# Substitutions in a minibinder against a Vibrionaceae RanBP2-type domain-containing protein

The surface covered on the target, a RanBP2-type domain-containing protein from Vibrionaceae, had two parts: a helical face mixing nonpolar and polar side chains, and adjoining loops with aromatic residues set among glutamates.

Target sequence: MSTQWIQVYSAANNLEAHSLKGMLESVCIAVRLTGESLGSAVGELPANAVEVGLWVEPECIAQVGRLLQDYEQAEYRDWICTQCNETNEGQFEICWQCGCEKP

Starting 91-residue minibinder: GPPGMSESEVLDAFLKDVFEMMAPIVMRQMREDRAAGKKSSEMRMRISKKQQMEKVREAARRQGLMSLVEMVDPKMLMKVFKPYMAPPMAQ

This is the structural model for those sequences.
Amino acid sequence: MSTQWIQVYSAANNLEAHSLKGMLESVCIAVRLTGESLGSAVGELPANAVEVGLWVEPECIAQVGRLLQDYEQAEYRDWICTQCNETNEGQFEICWQCGCEKP
Amino acid sequence: GPPGMSESEVLDAFLKDVFEMMAPIVMRQMREDRAAGKKSSEMRMRISKKQQMEKVREAARRQGLMSLVEMVDPKMLMKVFKPYMAPPMAQ
């Protein structure tokens, strides 16, 4: 087995690691995880038990770098609905309370 | 080998279910926006936290592991979901 796989990210927990793996696989990038397996039982493990490494093949580094940069640099500012004054997290475009669109 | 599904397999199935259940909401909206003449740069993924959490809870129920609901970061899911919903023609 070649040792050419490169670690491109260290996820804080298994849930983040598997979410990013799915994202990269959706654009046909193969991903290997390390450090993910700690228990022998299904369920009940905390999502943030250990850091999980994400590895890709060298030819994918540039594309993965752009995708991870966008992921890491995404910023969402909370917004206040002009109709009902509820605070909404910025990643949502619709008010959770009244259904009005973000301005 | 190890008994039953691994944590890795459960997480993969859970996340797949979440995204597969969120996708129809956004696809319908994208078709409506396209019919209204909006450009790709003007299209938004119009989904509320309530709608996202409904799908998260359903996916957790399907996996038999409701503790996943409390572990989900709604911001992280949206950061990952946006590229997942990239237009199929761009692939």

All structures and effects reported here were computed, not measured. Each variant was made from, and compared with, the best design up to that point, termed the parent sequence. Substitutions always refer to the binder.

## R44I

Binder Arg44, in a loop, formed a salt bridge with target Glu93 and a hydrogen bond to the backbone of target Lys102. Once R44I was made, the binder was predicted to grip the target far more loosely than the parent sequence did. No reliable pose emerged, plausibly because isoleucine can form neither polar interaction.

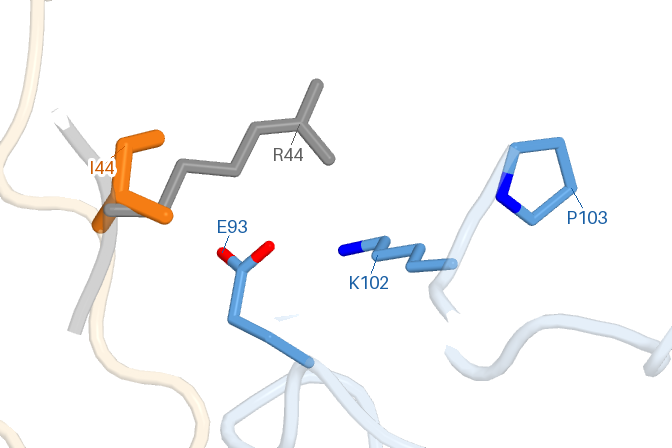
R44I beside target Glu93, Lys102 and Pro103, with the old side chain gray, the new one orange and target residues blue. Dashes in these pictures mark polar contacts in a single prediction; the text follows the consensus of the predictions, so the two can differ.

## R46V/K49F/Q52N

Binder loop residue Arg46 lay against target Ile94 and paired with Glu101. In binder helix 2, Lys49 paired with target Glu89 and, like Gln52, touched target Phe92. In summary, the prediction was a large setback. The binder could not be placed with confidence; removing two positive charges facing acidic loops may have contributed.

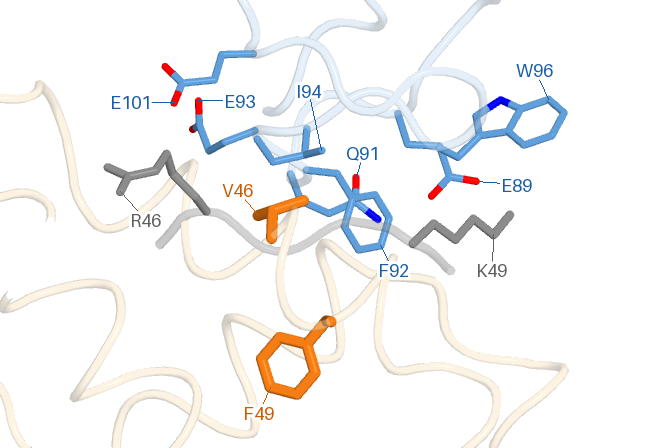
R46V and K49F, overlaid on the earlier pose, near target Glu89, Phe92, Ile94 and Glu101.

## L11R

Leu11, in binder helix 1, rested against target Asn14 and His18. The L11R variant was expected to show much weaker binding than the parent sequence. Its placement was uncertain, but a long, charged side chain probably suited this packed position poorly.

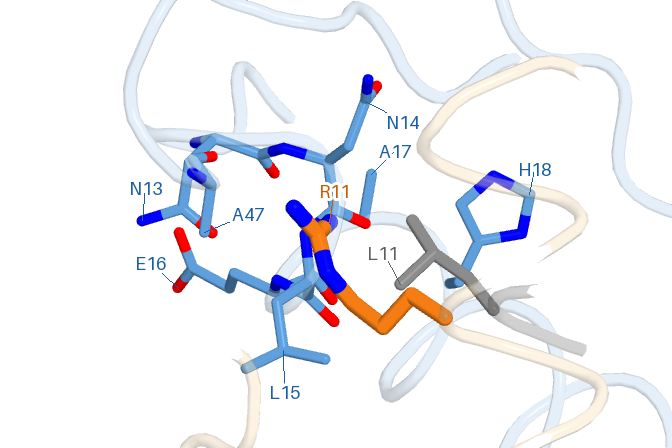
L11R, overlaid on the earlier pose, near target Asn14, Leu15 and His18.

## S8Q/V80Y/Q91I

Ser8 in binder helix 1 hydrogen-bonded to target Glu36, and Val80 in helix 4 nestled against target Ser19, Met23 and Tyr71. The binder's terminal Gln91 had no stable contact. S8Q/V80Y/Q91I was predicted to impair binding severely. No dependable complex resulted. Tyrosine may have overfilled the valine site, although its effect was not isolated.

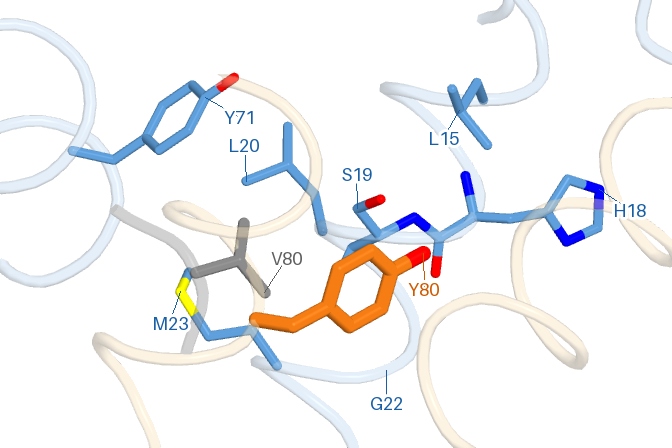
V80Y, overlaid on the earlier pose, near target Ser19, Met23 and Tyr71.

## S8N/L15F/K79R

In binder helix 1, Ser8 bonded to target Glu36, while Leu15 met target Leu15, His18 and Ser19. Lys79 in binder helix 4 lay along target Tyr71, Ala74 and Tyr76, hydrogen-bonding to the Tyr71 backbone. Binding, as computed for this variant, was far weaker than that of the parent sequence. The pose was unresolved, leaving crowding by the larger side chains as only a possible cause.

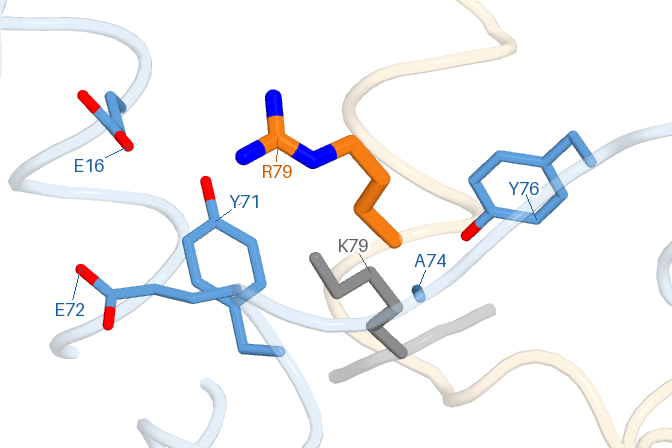
K79R near target Tyr71, Ala74 and Tyr76.

## M76Q

Met76, in binder helix 4, contacted target Leu15, Glu16, Ser19 and Tyr71. With M76Q in place, the modelled grip was far looser than that of the parent sequence. No trustworthy pose was found. Because glutamine is similar in length to methionine, the loss probably reflected a need for nonpolar character.

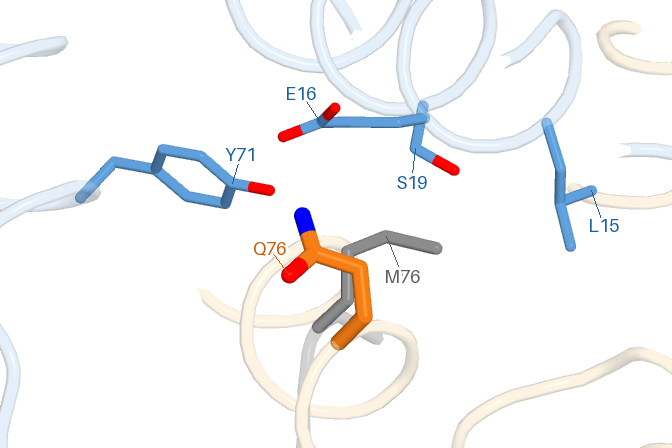
M76Q, overlaid on the earlier pose, near target Leu15, Glu16, Ser19 and Tyr71.

## R44Q

Glutamine replaced binder Arg44, the partner of target Glu93 and the Lys102 backbone. The computed result was a setback. Gln44 still touched target Glu93 but made neither the salt bridge nor the hydrogen bond. Alongside the larger loss with isoleucine, this suggested that a neutral polar side chain only partly replaced arginine.

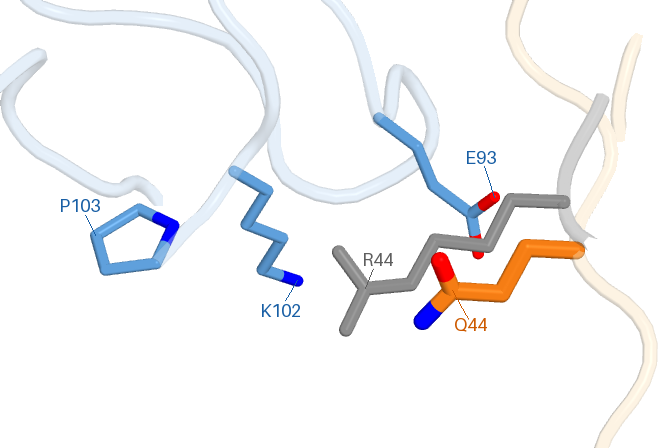
R44Q near target Glu93, Lys102 and Pro103.

## G4I

Gly4, in the binder's N-terminal loop, made no persistent contact with the target. The G4I variant was predicted to bind much more weakly than the parent sequence. It lacked a reliable pose, and the contacts did not explain why.

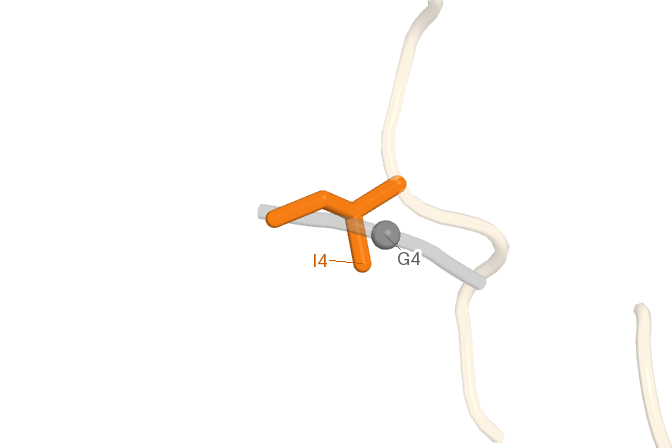
G4I, with no target residue close enough to draw.

## P24A

Pro24 lay in binder helix 1 and had no stable target contact. P24A was predicted to improve binding greatly, and the variant became the parent sequence. Ala24 also stayed off the target, but binder Phe19 now met target Ser19, and binder Tyr84 met target Met23. Binder Glu7 lost its hydrogen bond to target Asn14, and binder Met76 its contact with target Tyr71. Proline interrupts helical hydrogen bonding, so alanine may have regularized the helix and repositioned the binding face.

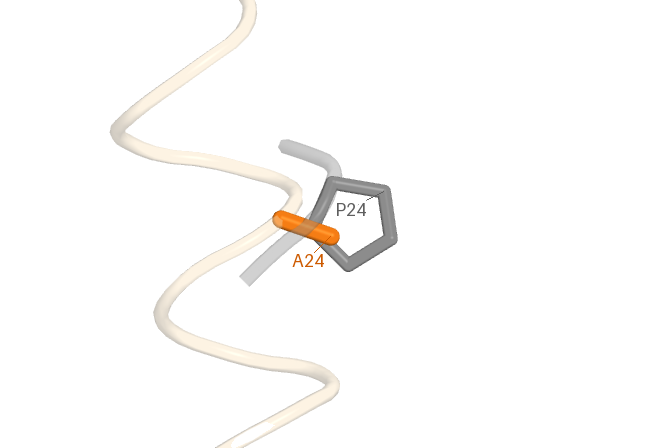
P24A, with no target residue close enough to draw.

## M43L/Q52F/P83L

Binder loop residue Met43 had no lasting contact, Gln52 touched target Phe92, and Pro83 in binder helix 4 touched target Met23. The predicted binding of this variant was stronger than that of the parent sequence, and all three substitutions were carried forward. Leu43 remained unengaged, Phe52 lay against target Phe92, and Leu83 reached target Tyr71 as well as Met23. Binder Lys82 gained a hydrogen bond to the backbone of target Gln91. Aromatic pairing and fuller nonpolar packing were plausible causes, although their shares could not be separated.

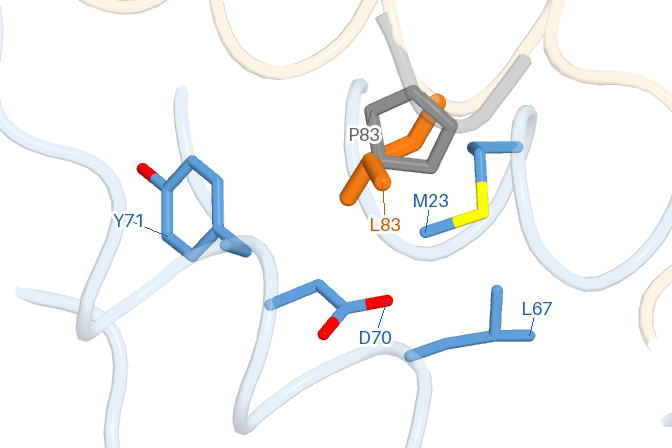
P83L near target Met23, Leu67, Asp70 and Tyr71.

## L15E/K75S/V80N

Binder Leu15 contacted target His18 and Ser19. In binder helix 4, Lys75 touched target Glu89 and Gln91, and Val80 sat among target Ser19, Leu20, Met23 and Tyr71. Once these substitutions were made, the binder was expected to hold far more loosely than the parent sequence. It could not be positioned reliably, perhaps because burying glutamate and asparagine at formerly nonpolar positions was costly.

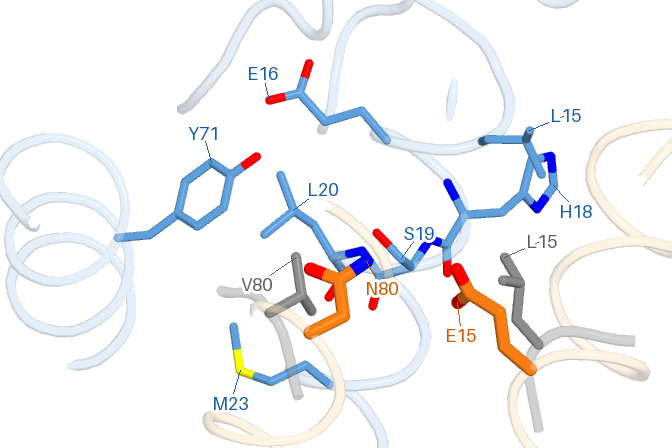
V80N and L15E, overlaid on the earlier pose, near target His18, Ser19, Met23 and Tyr71.

## S8D/S48A/K82P

Binder Ser8 bonded to target Glu36, and loop residue Ser48 touched target Ile94. Lys82, in binder helix 4, contacted target Tyr76 and Gln91 and formed a salt bridge with Glu93. Overall, the prediction was a large setback. Asp8 touched target His18 but sat near the like-charged Glu36, Ala48 still met target Ile94, and Pro82 only grazed target Tyr76. Charge repulsion and a proline within the helix were both plausible causes.

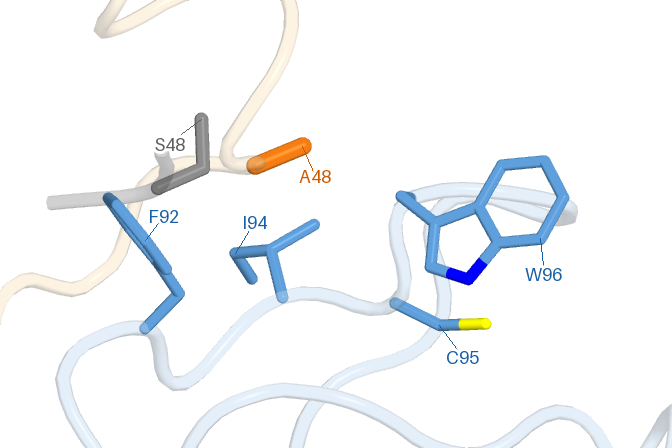
S48A near target Phe92, Ile94, Cys95 and Trp96.

## V10I/K75Q/P88I

Binder Val10 (helix 1) and Pro88 (helix 4) had no stable contacts, whereas Lys75 lay against target Glu89 and Gln91. V10I/K75Q/P88I was expected to show stronger binding than the parent sequence, which it replaced. Gln75 kept the same partners, neither isoleucine engaged the target, and binder Glu7 lost a hydrogen bond to the backbone of target Gly39. The contacts did not account for the gain; removing another helical proline may have helped.

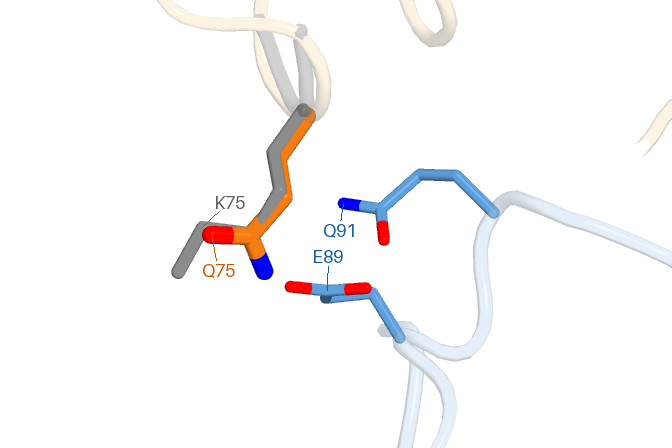
K75Q near target Glu89 and Gln91.

## K82V

Binder Lys82 touched target Tyr76, bonded to the Gln91 backbone and paired with Glu93. K82V made little difference to predicted binding and was not retained. Val82 met target Glu89 in a shifted pose. Binder Arg44 lost its links to target Glu101 and Lys102, while binder Lys49 gained a salt bridge with target Glu86. The new contacts may have offset those lost.

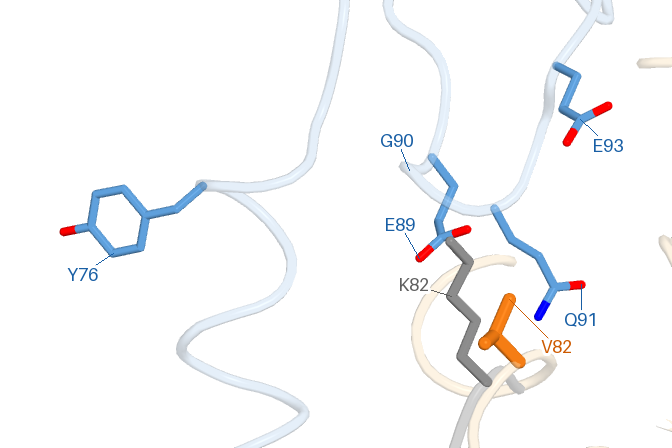
K82V near target Tyr76, Glu89, Gln91 and Glu93.

## K49R

Binder Lys49 paired with target Glu89 and rested on Phe92. Computed binding for K49R was on par with that of the parent sequence, which was kept. Arg49 preserved both interactions and also reached target Trp96, suggesting that either positive side chain sufficed.

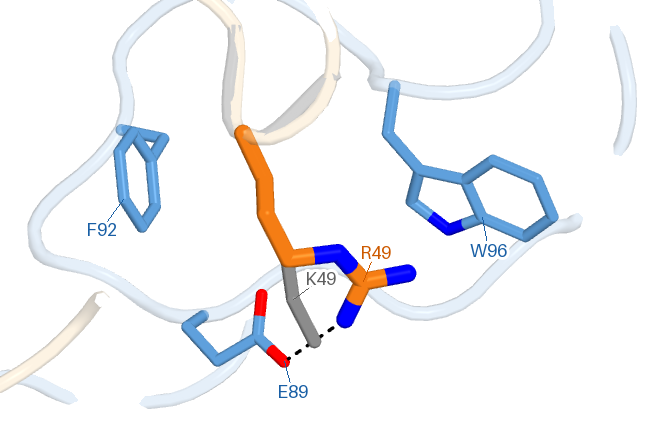
K49R near target Glu89, Phe92 and Trp96.

## S8G

Binder Ser8 hydrogen-bonded to target Glu36. After S8G, the binder was predicted to grip about as tightly as the parent sequence, which remained unchanged. Gly8 only brushed target His18 and Glu36. The hydrogen bond thus appeared dispensable, and its loss alone was unlikely to explain the earlier setbacks involving this position.

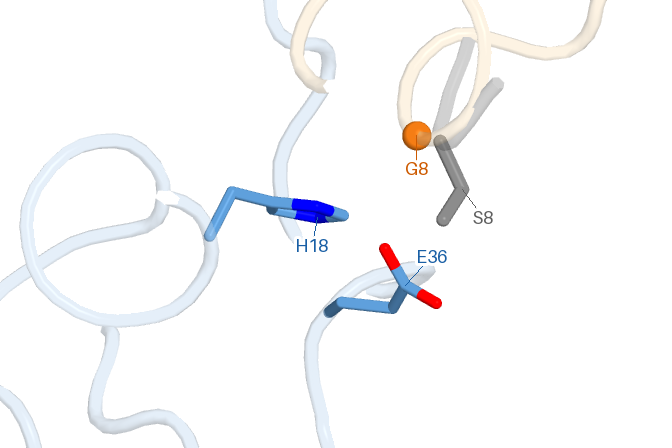
S8G near target His18 and Glu36.

## L15H/M76I/P87K

Binder Leu15 contacted target Leu15, His18 and Ser19. In binder helix 4, Met76 met target Leu15 and Glu16, and Pro87 grazed target Val27. The modelled outcome was a large setback. The pose moved, none of the new residues held a stable contact, and binder Ile47 lost its backbone hydrogen bond with target Glu93. Polar histidine, β-branched isoleucine or both may have disrupted packing on the helical face.

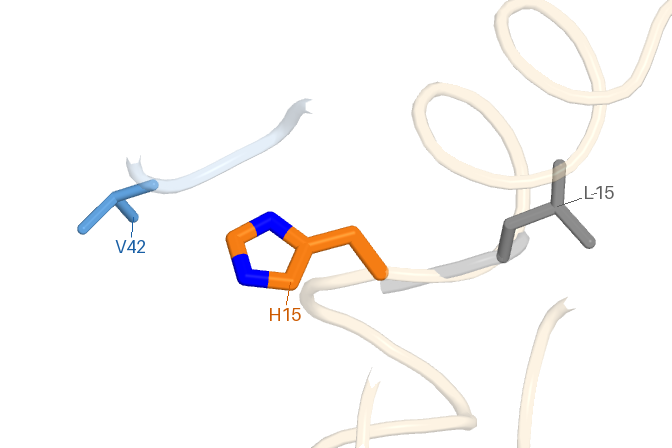
L15H near target Val42, with the old binder overlaid on the new pose.

## M71V/K79Y/K82V

Met71, in binder helix 3, lightly touched target Leu15. Binder Lys79 engaged target Tyr71 and Tyr76, and binder Lys82 engaged target Tyr76, Gln91 and Glu93. This variant was expected to bind on par with the parent sequence and was not adopted. Val71 kept the light contact, Tyr79 spread across target Tyr71, Ala74, Glu75 and Glu89 and hydrogen-bonded to Asp78, and Val82 met target Glu89 and Gln91. Changes elsewhere resembled those with K82V alone, again suggesting balanced gains and losses.

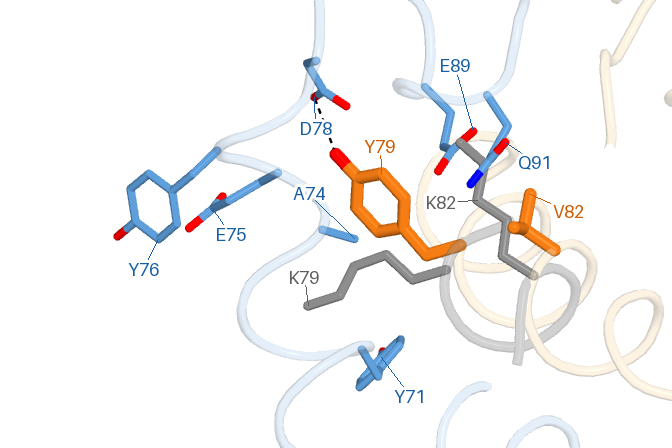
K79Y and K82V near target Tyr71, Tyr76, Asp78, Glu89 and Gln91.

## The resulting design and the target's preferences

The best design combined P24A, M43L/Q52F/P83L and V10I/K75Q/P88I. It had a confidently modelled interface and was predicted to bind far better than the starting design.

Final sequence: GPPGMSESEILDAFLKDVFEMMAAIVMRQMREDRAAGKKSSELRMRISKKQFMEKVREAARRQGLMSLVEMVDPQMLMKVFKLYMAPIMAQ

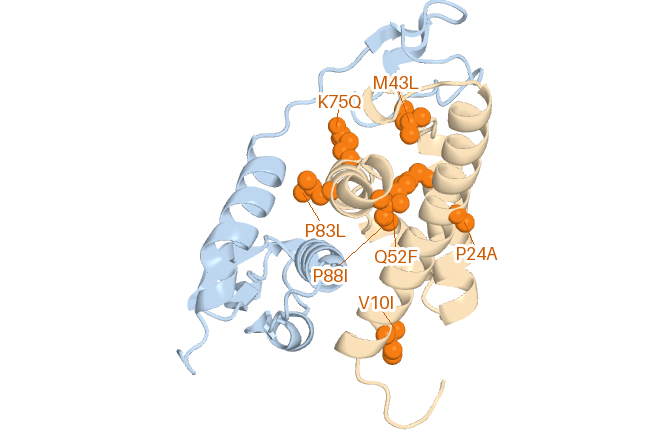
The final complex, with the target pale blue, the binder pale orange and side chains differing from the start as orange spheres.

On the target's helical face, the predictions favored nonpolar side chains: binder Leu11, Leu15, Met76, Val80 and Leu83, covering the area around target Leu15, His18, Ser19, Met23 and Tyr71. Single substitutions supported Leu11 and Met76; the evidence for the others came from combined changes.

At the target's acidic loops, they favored arginine at binder position 44 and accepted lysine or arginine at 49. Less directly, they supported binder Arg46 beside target Glu101 and binder Phe52 against target Phe92. Away from the interface, they strongly favored alanine over proline at binder position 24.

The predictions argued against polar or bulkier replacements at binder positions 11, 15, 76 and 80, removal of the loop arginines, isoleucine in place of Gly4, and possibly aspartate at 8 or proline at 82. Glycine at 8 and valine at 82, alone or with Val71 and Tyr79, were tolerated, so a contact gained or lost did not by itself imply a change in predicted binding.